# Editing an antibody against molybdopterin synthase

The binder covers a largely helical patch on the catalytic subunit of an archaeal molybdopterin synthase, where acidic and basic side chains lie among leucines and aromatic rings. It is an antibody Fv with a heavy chain (HC) and a light chain (LC). Every interface here is a computed model, and every effect on binding is predicted from those models rather than measured.

Target sequence: MIRVSNEDFNIDVETKALLKNHPEIGGLVNFVGVVRNVGYNKGVEKEAEFIEFECYEQMASKKLEELKNRAIEKFNIIDATLIHRIGTLKVGDNIVLIVVGAKHRKEAFLACEYLIDSLKEEVPIWKKEFSKDGSYWVEQH

Starting design: VH: QVQLVQSGAEVKKPGASVKVSCKAFGYNFTKYDIHWVRQAPGQGLEWVGWIYPHPGITNYAQKFQGRVTMTRDTSISTAYMELSRLRSDDTAVYYCARAEGIVLYFGIWGQGTMVTVSS VL: DIQMTQSPSSVSASVGDRVTIACRASESISDQLNWYQQRPGKAPQLLIYAASNLHSGVPSRFSGSGSGTDFTLTINSLQPEDFATYYCQQRKRLSITFGGGTKLEIK

Predicted structure:
Amino acid sequence: MIRVSNEDFNIDVETKALLKNHPEIGGLVNFVGVVRNVGYNKGVEKEAEFIEFECYEQMASKKLEELKNRAIEKFNIIDATLIHRIGTLKVGDNIVLIVVGAKHRKEAFLACEYLIDSLKEEVPIWKKEFSKDGSYWVEQH
Amino acid sequence: QVQLVQSGAEVKKPGASVKVSCKAFGYNFTKYDIHWVRQAPGQGLEWVGWIYPHPGITNYAQKFQGRVTMTRDTSISTAYMELSRLRSDDTAVYYCARAEGIVLYFGIWGQGTMVTVSS
Amino acid sequence: DIQMTQSPSSVSASVGDRVTIACRASESISDQLNWYQQRPGKAPQLLIYAASNLHSGVPSRFSGSGSGTDFTLTINSLQPEDFATYYCQQRKRLSITFGGGTKLEIK
């Protein structure tokens, strides 16, 4: 399952949904990205207030689907769910959920790491990080 | 400044093995697949396989299964392709290429390594 | 494996001509097709990714189209540097396949 949305996600609901259709899953890994109370703007640590995430939703969803299918083929995992929130998020809010289901734990961990690293580097979702002093930083990498 | 630099030309006899190296510069070697593609003289491109350097997962074209081994040394950012039981029709230029992102295109190619197999 | 069939195998054309090269996949690959140019003695270079997107630095006289099984590379107003061999490549599977190539020769 792939979702790019303003809406929050429920980790337990998404985990159970992945397991429902895949009784062969013996290892499951979740990764949850959340908004921290600090960020780094060009190497300077600043207290964070909120983050805005923007993307072209159809393109981002298409790239996430391609990424999921690649991870399945590369690591022989059973399935994965990738959900990324967009819009304005505050400290402590969920940003991203990756759920990987595999037969065994080794491939689940490898695939999960690959998915989050690849998502950050290759899926066109921009973040604009706002500090409590009113400054902001747009991440281009 | 991202580039792939391959080892030099090789001349081999039938039945021997060859090991071609591909050294990566200017990027995080462990984060991108390295693909091997060969081209016989006057012929088209033929995919041999790929390696994902961390943790060293490989996938080989069926034609080469059992004869090709792809490895890497992450400490020197170098990928290797070894082809065994060489035949005269293995004579080709062997390229390494980095697969770019999730769209799987080859944006960065090595210069090629000519392998000649002759009796 | 997904078989890629290119046509024609060669084309003779003049500077300024429009040339169209076809590529057909043995099964639907959506838009998951790339085009490469290879000049004699050089490694291939990416021209177009995902059927229709020009790679950075590629002149706008190159264009790609198609989806599913049938794809086309078009070169408008050929230049001397365009005389090369062109390959399509499917990216739907990690088991990569290329078309047989199309050699573009000066008339």

Residues are numbered sequentially along each chain. Each trial is compared with the working design, the best one so far.

## LC Arg91Gly

This CDR-L3 edit is predicted to help binding. The arginine forms a salt bridge with target Glu66 but sits near the like charge of target Arg70. With glycine, the backbones of LC Gly91 and LC Lys92 hydrogen-bond to Arg70, while HC Gly101 loses its backbone bond to it. Giving Arg70 room and relief from repulsion probably outweighs the lost salt bridge. The edit is carried forward.

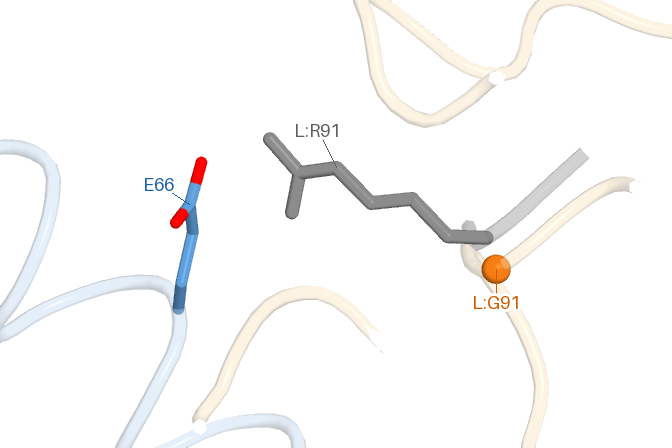
LC Arg91Gly is shown with the old side chain in gray, the new residue in orange and target Glu66 in blue. Only one of the repeated predictions is pictured each time, with dashes for its possible hydrogen bonds; the text counts only contacts that most of the models share.

## HC Ile102Thr

With this CDR-H3 edit, the modelled binder performs about like the working design. Isoleucine rests against target Lys63, Glu66, Leu67 and Glu122. Threonine keeps the backbone bond to target Arg70, shifts its packing to Leu67, Arg70, Tyr114 and Glu122, and adds hydrogen bonding to Glu122. The gains and losses appear to cancel, and isoleucine stays.

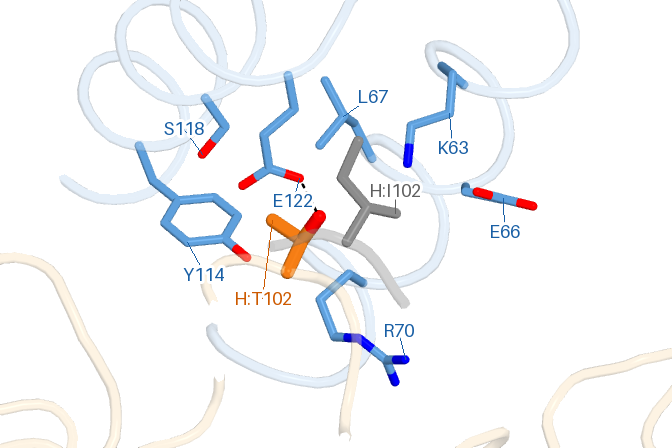
HC Ile102Thr is shown among target Lys63, Glu66, Leu67, Arg70, Tyr114, Ser118 and Glu122.

## HC Asp33Thr

Predicted affinity falls sharply with this CDR-H1 edit. Aspartate forms a salt bridge with target Lys74, which neutral threonine cannot replace. The variant cannot be placed reliably on the target, so the importance of that charge pair is an inference. Aspartate stays.

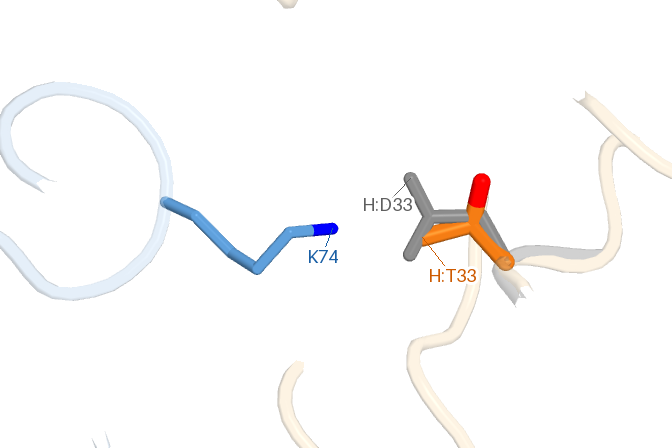
HC Asp33Thr is laid onto the earlier design's pose beside target Lys74.

## LC Ser95Pro + LC Ile96Gly

Computed binding goes far down with this CDR-L3 pair. LC Ser95 only grazes target Glu73, LC Ile96 makes no consistent target contact, and the variant has no dependable pose, so direct contacts explain little. Proline restricts a backbone and glycine loosens it, and either could disturb the loop. Neither edit is kept.

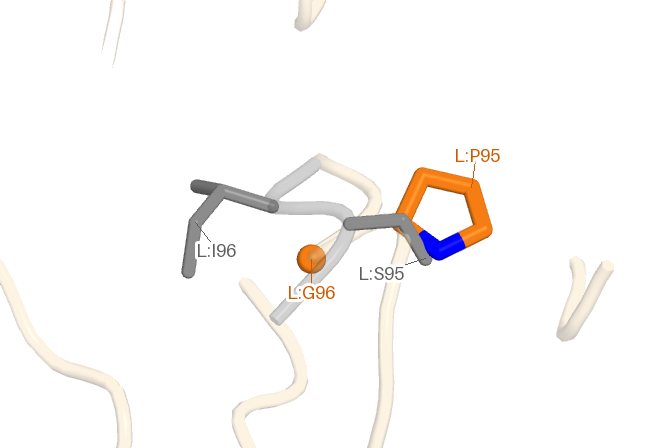
LC Ser95Pro + LC Ile96Gly is shown with no target residue close enough to draw.

## LC Arg93Ser

The model suggests that this edit leaves affinity about where it was. The CDR-L3 arginine brushes target Arg70 and Glu73, whereas serine hydrogen-bonds to Glu73. Such a bond may gain little because it replaces bonds to water. The working design is unchanged.

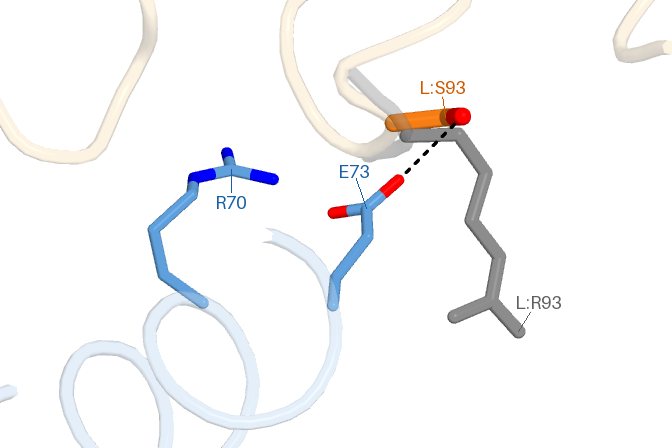
LC Arg93Ser is shown beside target Arg70 and Glu73.

## LC Leu94Trp

This edit seems to hurt binding badly in the model. The CDR-L3 leucine nestles against target Arg70, Glu73 and Lys74, and its backbone hydrogen-bonds to Glu73. With tryptophan, no trustworthy pose emerges. The carbon stems of these charged residues may accommodate leucine but leave no room for an indole ring. Leucine stays.

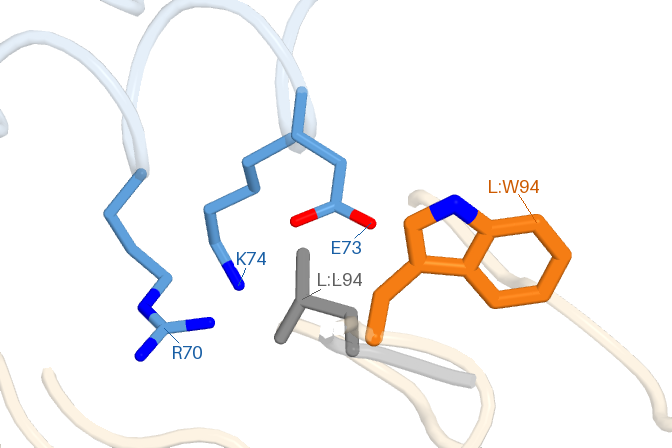
LC Leu94Trp is shown with target Arg70, Glu73 and Lys74.

## LC Gln32Phe

With this CDR-L1 edit, the binder is predicted to outperform the working design. Glutamine hardly reaches target Glu66 and Arg70, while phenylalanine lies against Glu66. The broad ring probably turns a loose approach into useful packing. The edit is carried forward.

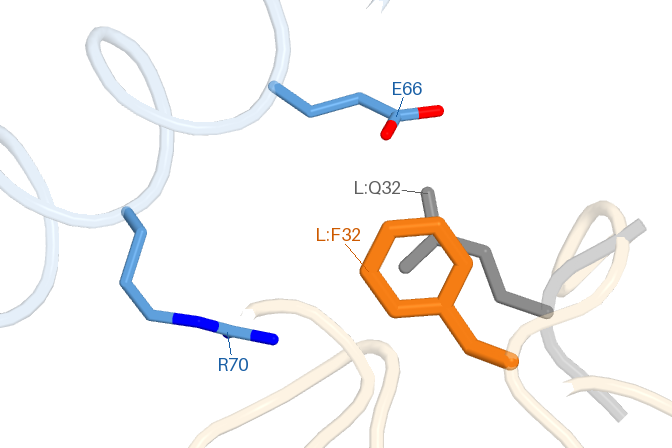
LC Gln32Phe is shown beside target Glu66 and Arg70.

## HC Leu104Ile + LC Gly91Arg

With these edits, affinity is expected to decrease greatly. In CDR-H3, isoleucine contacts target Arg70 as leucine does. LC Arg91 keeps the backbone bond to Arg70 and regains its salt bridge with target Glu66, but again puts a positive charge near Arg70. Contacts also appear elsewhere, with target Lys62, Tyr114 and Glu122, without compensating. The first trial suggests that arginine contributes to the loss, but isoleucine's share is unknown. Neither edit is kept.

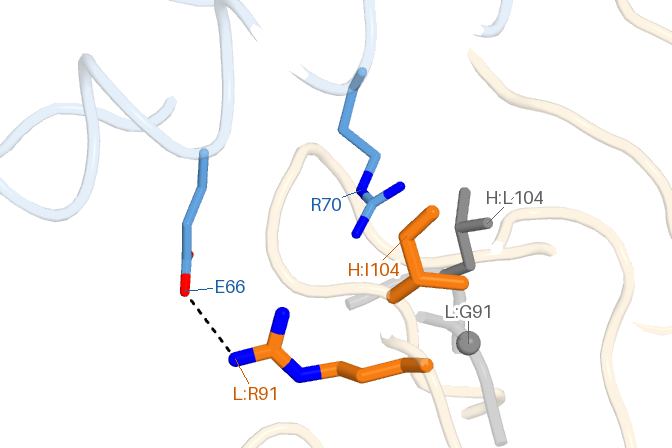
HC Leu104Ile + LC Gly91Arg is shown with target Glu66 and Arg70.

## LC Gly91Glu

Predicted binding goes down steeply with this edit. Although glutamate could in principle pair with target Arg70, it finds no stable partner, and glycine's backbone bond to Arg70 disappears. Gains elsewhere, including HC Trp50 against target Lys74, do not make up for it. Since long side chains of either charge fare worse than glycine, the position probably needs small size or backbone freedom. Glycine stays.

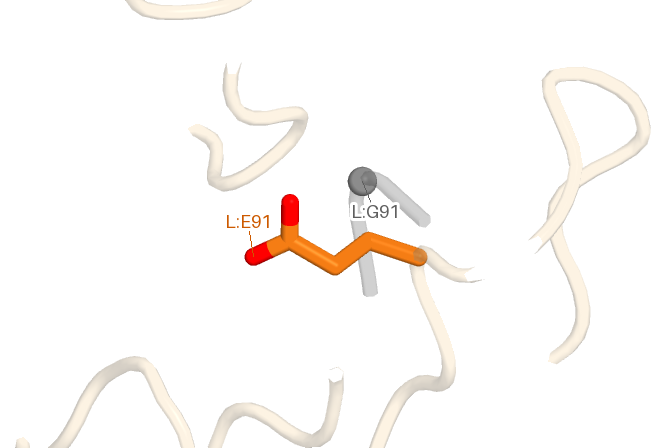
LC Gly91Glu is shown with no target residue near enough to draw.

## HC Ile102Arg

The model suggests that this edit leaves affinity lower than before. Like isoleucine, arginine lies against target Lys63 and Glu122 and bonds to Arg70 through its backbone. It trades packing against target Glu66 for a salt bridge, and LC Arg93 gains one with target Glu73. However, the new charge sits near Lys63, and that repulsion, along with the cost of shedding water, may outweigh the gains. Isoleucine stays.

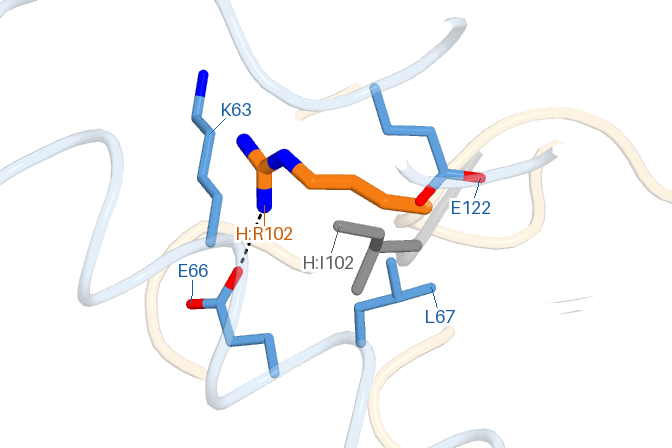
HC Ile102Arg is shown among target Lys63, Glu66, Leu67 and Glu122.

## HC Tyr32His + HC Pro55Ala

Together, these edits are predicted to help binding. In CDR-H1, tyrosine skims target Glu121, while histidine has no steady contact. In CDR-H2, alanine sits against target Leu110 as proline does, and neighboring HC His54 gains a hydrogen bond to target Glu113. The loops may settle more comfortably, but neither edit can be credited alone. Both are carried forward.

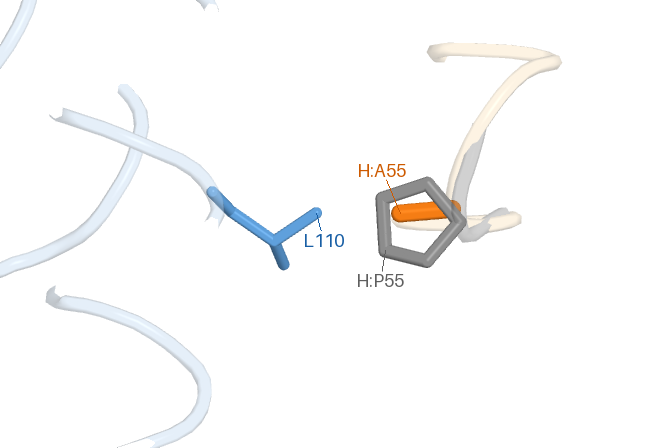
HC Pro55Ala is shown beside target Leu110.

## LC Phe32Tyr + LC Leu94Asp

With this pair, the modelled binder underperforms the working design. Tyrosine keeps the ring contact with target Glu66 and adds a hydrogen bond. Aspartate retains leucine's contacts with target Glu73, but loses the packing against Arg70 and Lys74 and brings a like charge close to Glu73. That makes aspartate the likelier cause, though the edits are not tested separately. Neither is kept.

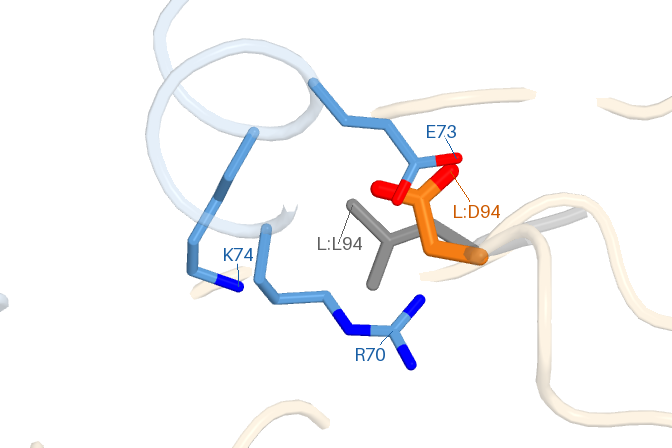
LC Leu94Asp is shown with target Arg70, Glu73 and Lys74.

## HC Gly101Asn

Affinity is expected to decrease with this CDR-H3 edit. Glycine makes only a glancing contact with target Glu122, whereas asparagine lies against target Tyr114 and forms a backbone hydrogen bond to it. Other HC residues gain contacts with target Glu113, Tyr114 and Glu121. These contacts do not explain the loss; the loop may need glycine's flexibility. Glycine stays.

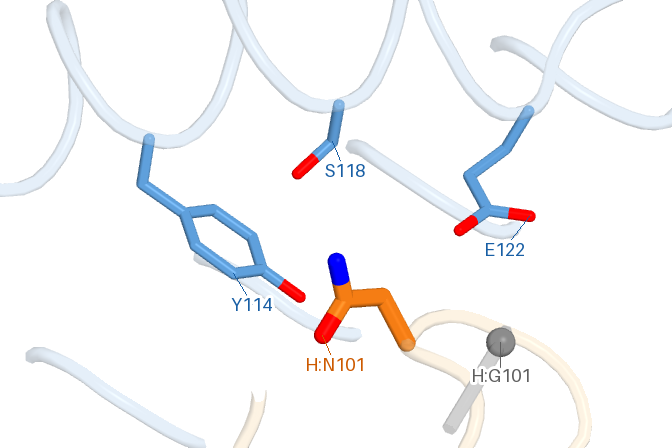
HC Gly101Asn is shown with target Tyr114, Ser118 and Glu122.

## LC Phe32Lys

Computed binding stays roughly put with this edit. Lysine replaces the ring's packing against target Glu66 with a salt bridge to the same residue, suggesting that either way of engaging it serves. The working design keeps phenylalanine.

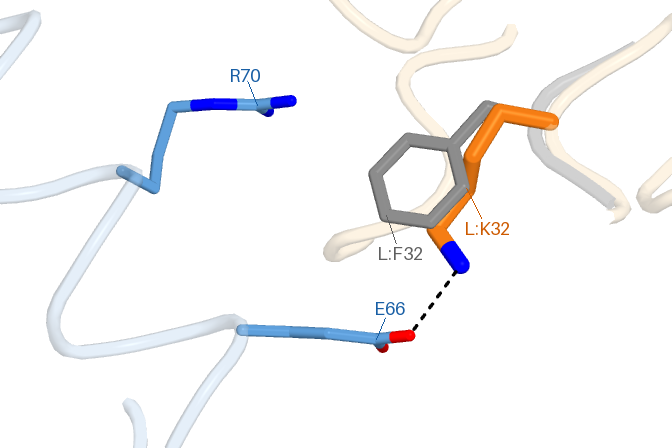
LC Phe32Lys is shown beside target Glu66 and Arg70.

## The resulting design

The best design carries HC Tyr32His + HC Pro55Ala + LC Gln32Phe + LC Arg91Gly. It is predicted to bind far better than the start, and its interface is modelled with confidence.

Final design: VH: QVQLVQSGAEVKKPGASVKVSCKAFGYNFTKHDIHWVRQAPGQGLEWVGWIYPHAGITNYAQKFQGRVTMTRDTSISTAYMELSRLRSDDTAVYYCARAEGIVLYFGIWGQGTMVTVSS VL: DIQMTQSPSSVSASVGDRVTIACRASESISDFLNWYQQRPGKAPQLLIYAASNLHSGVPSRFSGSGSGTDFTLTINSLQPEDFATYYCQQGKRLSITFGGGTKLEIK

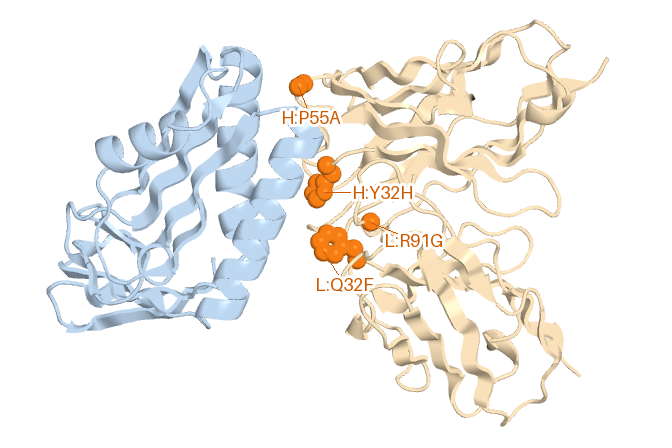
The final complex is shown with the target in pale blue, the binder in pale orange and the side chains that differ from the start as orange spheres.

## What this target wants from a binder

The predictions favor surrounding target Arg70 with backbone hydrogen bonds, from HC Ile102, LC Gly91 and LC Lys92, and with aliphatic packing, from HC Leu104 and LC Leu94. They also favor an acid at HC 33 facing target Lys74, and phenylalanine or lysine at LC 32 engaging target Glu66. HC 102 accepts isoleucine or threonine, and LC 93 accepts arginine or serine.

Across the rest of the modelled interface, HC Tyr52 and HC Ile57 cover target Phe75, HC Lys31 pairs with target Glu113 and Asp117, and HC His54 bonds to Glu113. HC Ala55, favored together with HC His32, meets target Leu110.

The predictions disfavor long charged residues at LC 91, arginine at HC 102, asparagine at HC 101, tryptophan and probably aspartate at LC 94, and the proline and glycine pair at LC 95 and 96. On this charged surface, an added salt bridge or hydrogen bond often seems to matter less than a side chain that fits its space and avoids like charges.